# Side-chain preferences of a nanobody against a Pseudomonas FecR-domain protein

A phenylalanine, set on a helix among leucines and arginines, is the most distinctive residue of the site considered here. The site is largely helical, with acidic residues in its loops, and belongs to a FecR N-terminal domain-containing protein from Pseudomonas. The sequence shown may represent just one domain of that protein.

Target sequence: MDTADDGLIGQVRLQALRRFLEIHRSPDDKDKLSALAQWLEQCPTHRQAFRELGQALAKVAEDPDVLETALEAMLLQYSAGSTRH

Starting nanobody (VHH) sequence: EVQLVESGGGVVQPGGSLRLSCAASGFTSGIIGSYWYRQAAGIERELIASINLDDNTNYVDSVKGRFTISRDNSENTMYLQMNSLRAEDTGLYYCAALQLRRDSGYIVGPQEYWGQGTLVTVSS

Backbone model:
């Protein structure tokens, strides 16, 4: 059974992941970069969630292929979690 | 990797002014936000001012109208102009930056960097 549940992925953490994935997939998109910067300035909780995402990715980032796989797995868990019960 | 070095701290009288600098060195591409924090004795470090990649700025209420954050991208340096200083502004001032680092065509994640801090003392 999947281990991504409400306790692992909160709404702010999901927003952080979505924003990172948007940038990862379109790294030169200035509108998405500006939106991310604005979102980070709205609330300390947003910066905290994004920092925590960075710490999690740093454990994976030594291998770019593993990073890509980890990002895709997180996306799949988000989709499964959002339809859970 | 990015290194941040603050300077410009010192002792001033109430009502005085100081200008802090935060010089960034190393691979600074991809910085999306830069921040000033302060930490008074016995209190958690607090964000007081920010400037993002679009030059949008934000301040906490206690410094609005007195402090101004700015940036000179040609020198990789951020500034905090502090006017009308008060005793409660005393503390260690840190700069921080948030970078989206790239490796082999991907953004590998956010990375946060901190300076070592510069001391500001406001005393009569």
């Amino acid at each position: 059974m999947d281990t991504a549940d409400d306790g692992l992925i909160g709404q702010v953490r999901l927003q952080a992941l979505r924003r990172f994935l948007e940038i990862h997939r379109s790294p030169d998109d200035k509108d998405k970069l500006s939106a991310l910067a604005q979102w980070l300035e709205q609330c300390p909780t947003h910066r905290q969630a994004f920092r925590e995402l960075g710490q999690a990715l740093a454990k994976v980032a030594e291998d770019p292929d593993v990073l890509e796989t980890a990002l895709e797995a997180m996306l799949l868990q988000y989709s499964a979690g959002s339809t859970r019960h | 990797e990015v290194q941040l070095v603050e300077s410009g701290g010192g002792v001033v009288q109430p009502g005085g002014s100081l200008r802090l600098s935060c010089a960034a060195s190393g691979f600074t591409s991809g910085i999306i936000g830069s921040y000033w924090y302060r930490q008074a004795a016995g209190i958690e470090r607090e964000l007081i001012a920010s400037i993002n990649l679009d030059d949008n700025t934000n301040y906490v209420d206690s410094v609005k109208g007195r402090f101004t954050i700015s940036r000179d991208n040609s020198e990789n340096t951020m500034y905090l102009q502090m006017n009308s200083l008060r005793a409660e502004d005393t503390g260690l001032y840190y700069c921080a930056a948030l970078q989206l680092r790239r490796d082999s065509g991907y953004i590998v994640g956010p990375q946060e960097y901190w300076g070592q801090g510069t001391l500001v003392t406001v005393s009569s």

All structures and all changes in binding described here are computational predictions, unconfirmed by measurement. Each variant is made from the running best, initially the starting nanobody, and is compared with it. Residues are numbered sequentially along each chain, without an antibody numbering scheme, and every mutation is in the binder.

## 1. Gly109→Tyr

The binder bearing Gly109→Tyr is predicted to hold the target about as well as the running best. The CDR3 glycine only grazes target Phe20, whereas tyrosine rests against target Gly54 and Gln55. Its neighbours rearrange: binder Ile107 gains target Ala58 and Leu67 but loses Ile23, and binder Leu100 leaves target Phe50. These gains and losses may cancel, and glycine is retained.

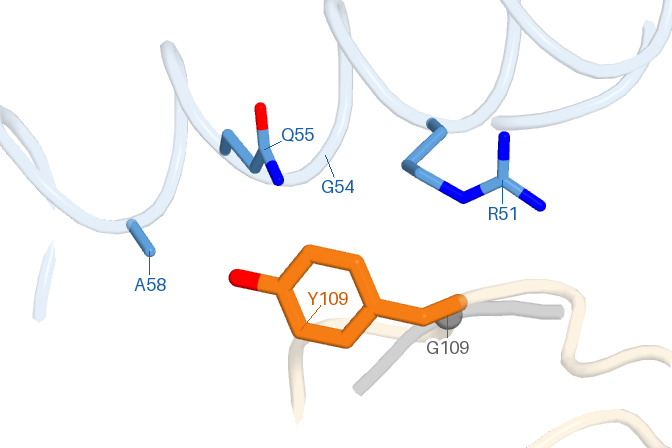
Gly109→Tyr near target Arg51, Gly54, Gln55 and Ala58, with the old binder laid onto the new pose, the old side chain gray, the new one orange and target residues blue. Throughout, dashed lines are the polar contacts of just the one model drawn; the text goes by what most predictions agree on, which may be fewer bonds.

## 2. Tyr106→Phe

With Tyr106→Phe applied, predicted binding is maintained. The CDR3 tyrosine lies against target His24, Pro64 and Leu67, while phenylalanine, which lacks the hydroxyl, keeps only Pro64. The hydroxyl and the lost contacts seem to contribute little, and the mutation is not adopted.

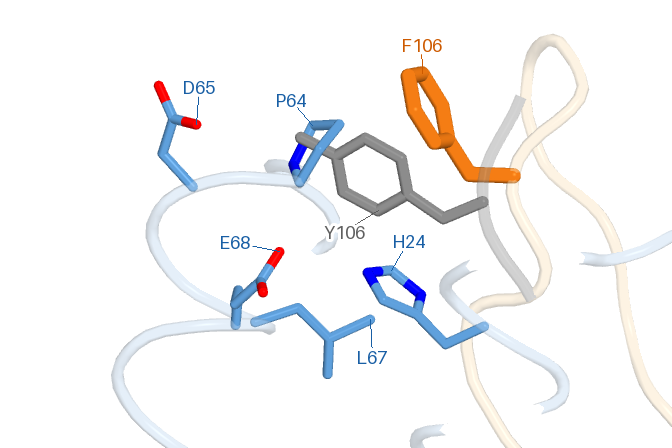
Tyr106→Phe beside target His24, Pro64 and Leu67.

## 3. Asn58→Lys

For Asn58→Lys, the prediction is probably no real difference in affinity. In CDR2, asparagine forms a hydrogen bond with target Glu41. Lysine lies along the same glutamate and bonds to its backbone, but forms no salt bridge despite their opposite charges. One polar contact apparently substitutes for another, and asparagine stays.

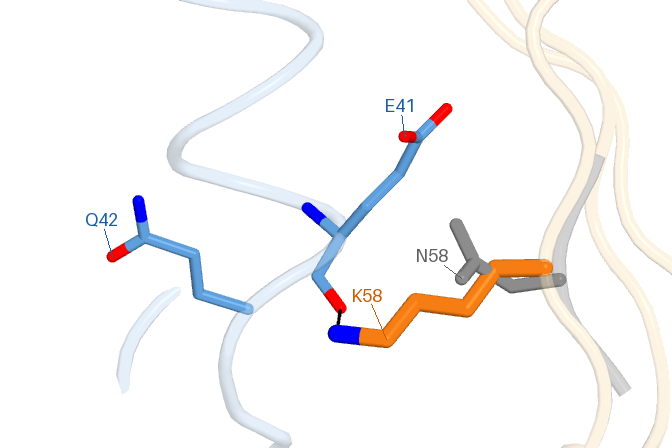
Asn58→Lys with target Glu41 and Gln42.

## 4. Arg102→Phe

Arg102→Phe is expected to render the binder neither more nor less potent. This CDR3 position exchanges a salt bridge to target Asp28 for packing against target Ile23 and Pro27. Elsewhere, binder Ile32 moves from target Leu36 to Leu33. Nonpolar contact plausibly compensates for the lost charge pair, and the running best is unchanged.

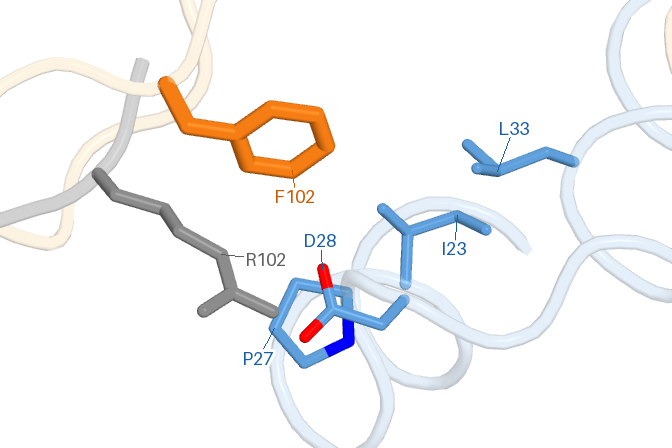
Arg102→Phe among target Ile23, Pro27, Asp28 and Leu33.

## 5. Ile51→Val and Ile107→Val

Compared with the running best, Ile51→Val with Ile107→Val produces equivalent binding in the model. Each mutation shortens a branched side chain by one carbon. Binder position 51, in CDR2, remains only marginally in contact with target Glu41. In CDR3, Val107 preserves the packing against target Phe20, Ile23 and Pro27, and its backbone forms a hydrogen bond to target His24. The smaller residues appear sufficient, but neither is carried forward.

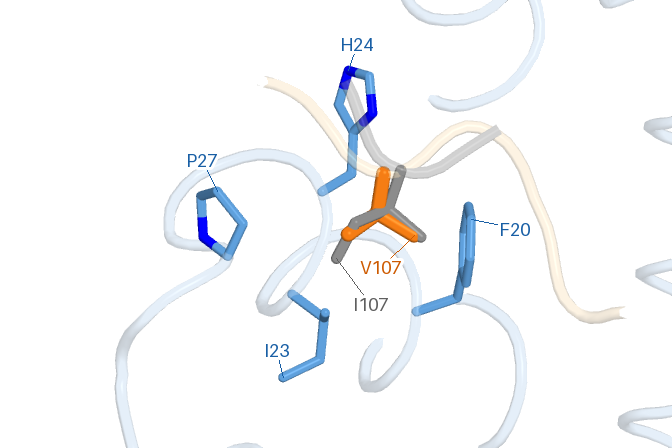
Ile107→Val against target Phe20, Ile23, His24 and Pro27.

## 6. Leu98→Phe

The binder bearing Leu98→Phe is predicted to hold the target far better than the running best. From the base of CDR3, leucine reaches only target Leu40. Phenylalanine keeps that contact and extends to target Arg47, Phe50 and Arg51, although binder Tyr106 loses touch with target Leu67.

A broad, flat ring suits such surroundings, since it can lie against another aromatic ring and along the hydrocarbon stems of arginines. It probably fills space that leucine leaves open. This variant becomes the running best.

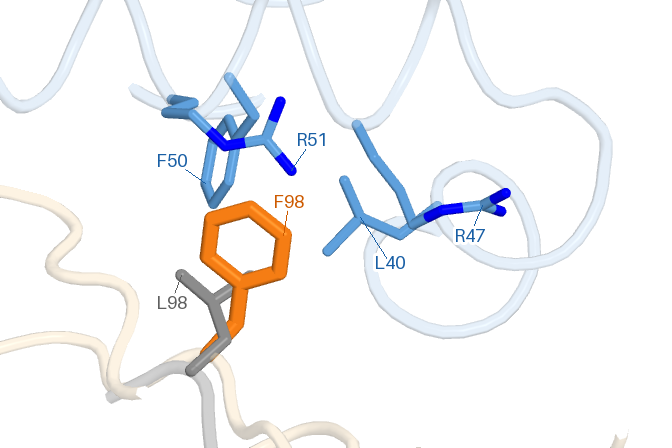
Leu98→Phe among target Leu40, Arg47, Phe50 and Arg51.

## 7. Ile32→Val and Glu112→Arg

With Ile32→Val and Glu112→Arg applied, predicted binding is greatly reduced. In the running best, Ile32 of CDR1 touches target Leu36 and Leu40, and Glu112 of CDR3 forms a salt bridge with target Arg51. The variant cannot be placed reliably on the target, so its contacts are unknown. Repulsion between the arginines is a reasonable suspicion, but the shorter valine may also matter. Both mutations are discarded.

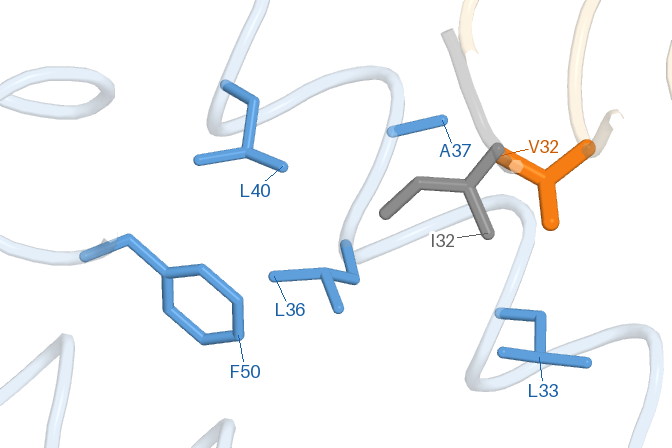
Ile32→Val with target Leu33, Leu36, Ala37, Leu40 and Phe50.

## 8. Arg102→Lys

For Arg102→Lys, the prediction is a large loss of affinity. The binder's arginine pairs with target Asp28 and donates a hydrogen bond to the backbone of target Pro27. Lysine has the same charge but finds no lasting contact, and the backbone bond from binder Ile107 to target His24 also disappears.

Since phenylalanine is tolerated here in the starting design, the position seems to need a side chain that engages this part of the target, whether by polar bonds or by packing. Charge alone appears insufficient, and arginine is kept.

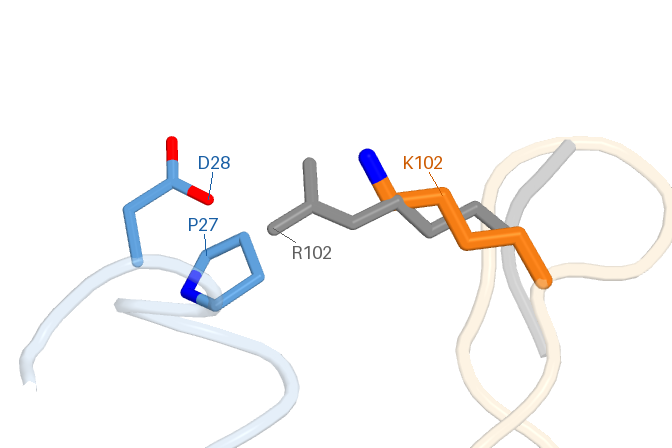
Arg102→Lys beside target Pro27 and Asp28.

## 9. Asp103→Ala

Asp103→Ala is expected to render the binder more potent. The CDR3 aspartate places a negative charge close to target Glu62, while the small, neutral alanine simply rests against that residue. Relief of repulsion is the likely explanation, particularly as target Asp63 and Asp65 make the whole stretch acidic. Ala103 joins Phe98 in the running best.

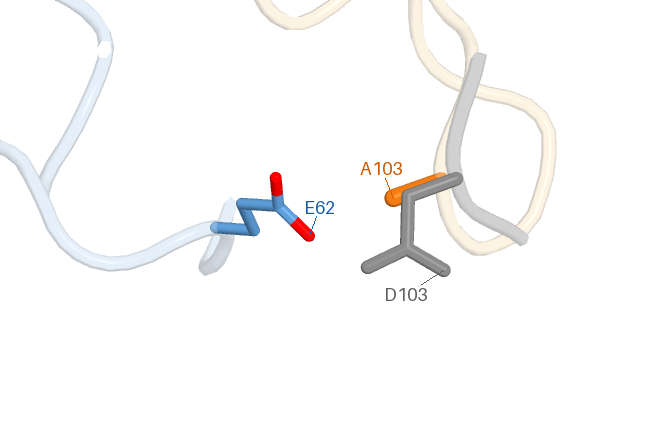
Asp103→Ala beside target Glu62.

## 10. Asn52→Tyr

Relative to the running best, Asn52→Tyr produces much looser modelled binding. The compact CDR2 asparagine touches target Ala37 and forms a hydrogen bond with Glu41. Tyrosine retains these interactions and also reaches target Ser34 and Gln38, but the nanobody shifts on the target.

Framework residues Tyr37 and Leu47 of the binder lose target Arg47, and binder Asn58 loses its bond to target Glu41. New contacts from CDR1 apparently fail to repay the cost of accommodating the ring, so asparagine remains.

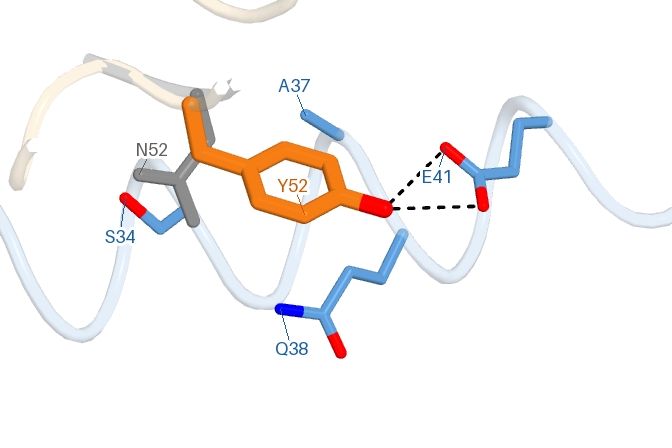
Asn52→Tyr near target Ser34, Ala37, Gln38 and Glu41, with the old binder laid onto the new pose.

## 11. Leu100→Met and Ile107→Phe

The binder bearing Leu100→Met and Ile107→Phe is predicted to hold the target less well than the running best. Both positions are in CDR3. Methionine keeps leucine's contacts with target Phe20, Leu36 and Phe50 and adds Ile23. Phenylalanine keeps isoleucine's contacts with target Phe20, Ile23, His24 and Pro27 and adds Leu33. These contacts do not explain the loss, which cannot be assigned to either mutation alone. Neither is retained.

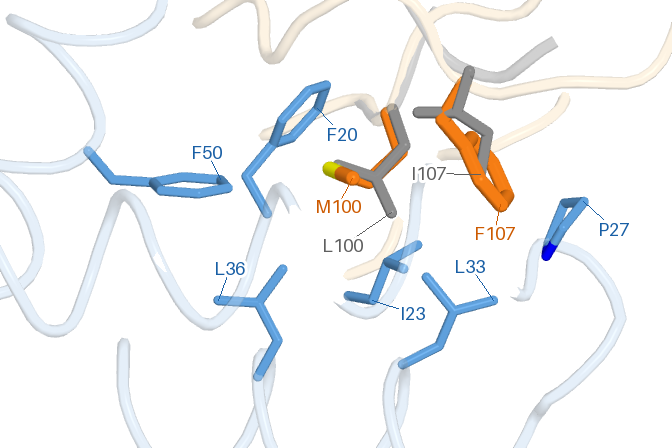
Leu100→Met and Ile107→Phe among target Phe20, Ile23, Pro27, Leu33, Leu36 and Phe50.

## 12. Ser104→Arg and Gln111→Tyr

With Ser104→Arg and Gln111→Tyr applied, predicted binding is enhanced. Neither original CDR3 residue has a stable partner on the target. Arg104 now forms salt bridges with target Asp63 and Asp65 and lies against the intervening Pro64, while Tyr111 covers target Ala61 and Glu62.

Some packing is surrendered, as binder Leu100 leaves target Leu36 and Phe50 and binder Ile107 leaves target Phe20. Closer engagement of the acidic stretch seems to outweigh this, although the comparison cannot divide the credit between the mutations. Both enter the running best.

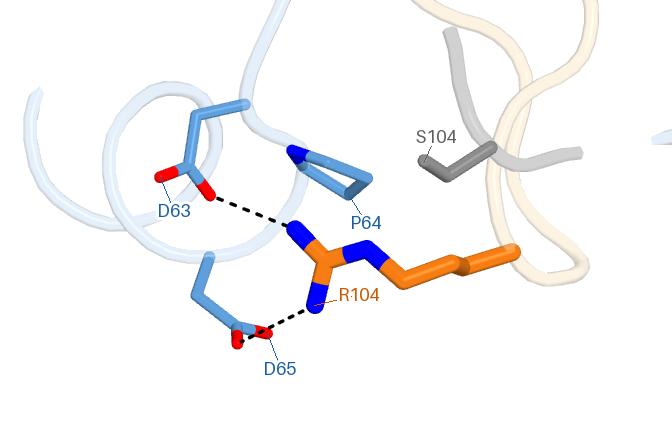
Ser104→Arg with target Asp63, Pro64 and Asp65.

## 13. Tyr111→Phe

For Tyr111→Phe, the prediction is a loss of affinity. Without its hydroxyl, the ring no longer settles on target Ala61 and Glu62. Binder Arg104 also loses its salt bridge to target Asp63, and binder Arg102 releases target Pro27. The hydroxyl may help position CDR3, though no hydrogen bond from it to the target is evident. Tyrosine is kept.

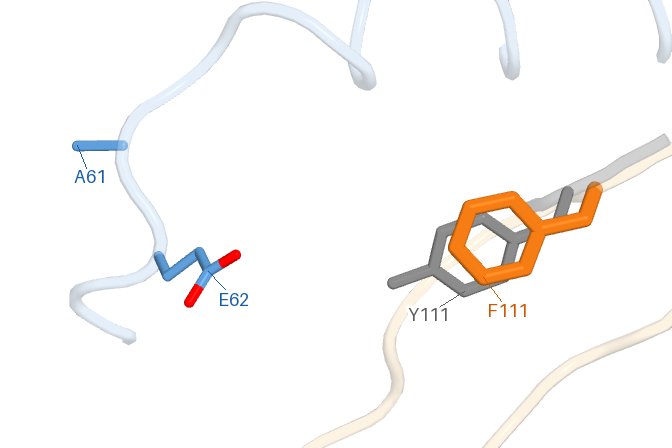
Tyr111→Phe near target Ala61 and Glu62.

## 14. Phe98→Ser

Phe98→Ser is expected to render the binder much less potent. The small, polar serine keeps none of the ring's packing against target Leu40, Arg47, Phe50 and Arg51. The nanobody repositions, breaking the hydrogen bond from its Tyr37 to target Arg47 and separating its Asn52 from target Ala37. This suggests that the ring helps seat the binder as a whole, and Phe98 stays.

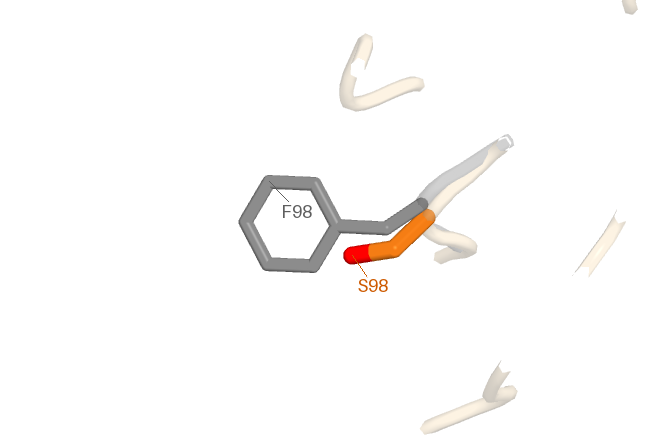
Phe98→Ser, with the old binder laid onto the new pose and no target residue near enough to draw.

## 15. Leu53→Ile

Compared with the running best, Leu53→Ile produces equivalent computed binding. The CDR2 leucine merely brushes target Leu33 and Ala37, and its isomer sits more firmly against Leu33. This modest adjustment at the edge of the interface seems to matter little, and leucine is retained.

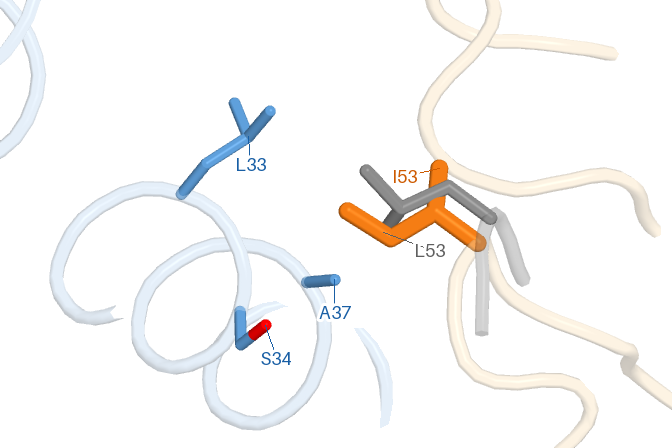
Leu53→Ile beside target Leu33, Ser34 and Ala37.

## 16. Phe98→Thr

The binder bearing Phe98→Thr is predicted to hold the target less well than the running best. Threonine still touches target Phe50 and forms a hydrogen bond with Arg47, but reaches neither Leu40 nor Arg51. Binder Pro110 also loses target Leu53. The remaining contacts may explain why the penalty is milder than with serine. Phenylalanine is again kept.

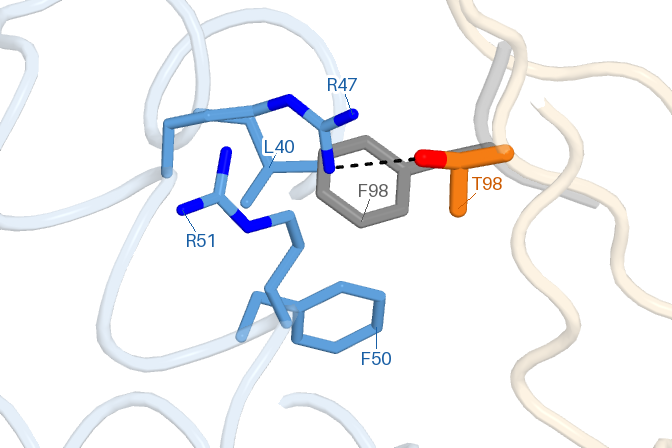
Phe98→Thr among target Leu40, Arg47, Phe50 and Arg51.

## 17. Tyr106→Gln

With Tyr106→Gln applied, predicted binding is maintained. Glutamine lies against target His24 and Pro64, as tyrosine does, and adds a hydrogen bond to the histidine. Meanwhile, a bond between the backbones of binder Ile107 and target His24 is lost. Together with the phenylalanine variant, this suggests that binder position 106 requires neither a ring nor a hydroxyl. The running best is unchanged.

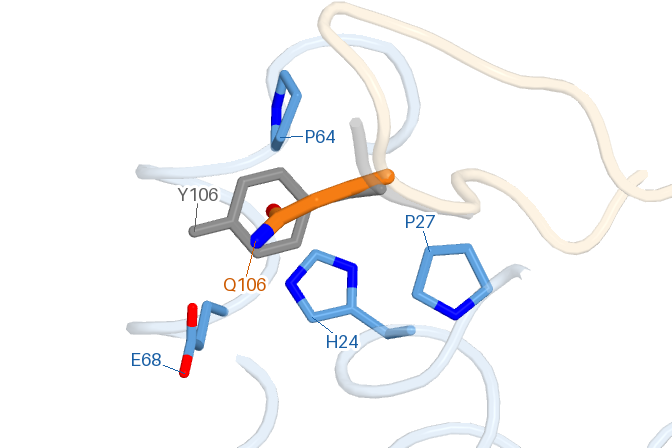
Tyr106→Gln with target His24, Pro27, Pro64 and Glu68.

## 18. Tyr111→His

For Tyr111→His, the prediction is lower affinity. The smaller ring fails to maintain tyrosine's contact with target Ala61 and Glu62. As with phenylalanine, the salt bridge from binder Arg104 to target Asp63 disappears, although binder Leu100 recovers some nonpolar packing. Both replacements are shorter than tyrosine, so its full reach may be what steadies this part of CDR3. The mutation is rejected.

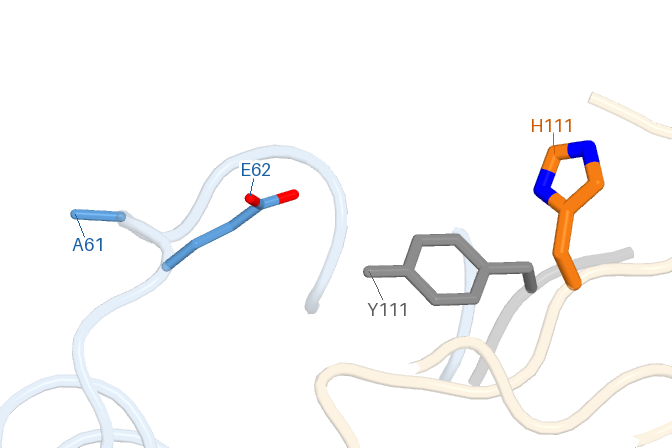
Tyr111→His near target Ala61 and Glu62.

## The resulting design and the preferences of the site

The best design overall is variant 12, which carries Leu98→Phe, Asp103→Ala, Ser104→Arg and Gln111→Tyr, all in CDR3. It is predicted to bind far better than the starting nanobody, and its interface is modelled with confidence.

Final sequence: EVQLVESGGGVVQPGGSLRLSCAASGFTSGIIGSYWYRQAAGIERELIASINLDDNTNYVDSVKGRFTISRDNSENTMYLQMNSLRAEDTGLYYCAAFQLRRARGYIVGPYEYWGQGTLVTVSS

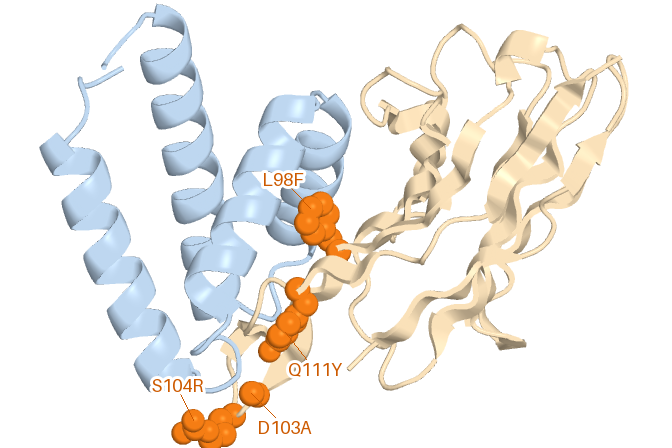
The final complex, with the target pale blue, the binder pale orange and the side chains that differ from the start as orange spheres.

The predictions most clearly favor a large aromatic side chain at binder position 98, where phenylalanine spans target Leu40, Arg47, Phe50 and Arg51. Along the target's acidic stretch, from Ala61 to Asp65, they favor a binder with neutral Ala103 and the combination of cationic Arg104 and Tyr111. Binder position 102 should engage the region around target Pro27 and Asp28, as arginine does and, in the starting background, phenylalanine does too.

Around these positions, the favored binder keeps a compact, polar Asn52 against target Glu41 and framework contacts with target Arg47. It also retains aliphatic Ile32, Leu100 and Ile107 and acidic Glu112, although these are tested only in paired mutations. Binder positions 53, 58, 106 and 109 tolerate the replacements tried.

The predictions argue against small polar residues at binder position 98, a negative charge at 103, lysine at 102, a bulky ring at 52 and shorter rings at 111. More generally, they favor side chains that reach unused target surface while leaving the nanobody seated where it is.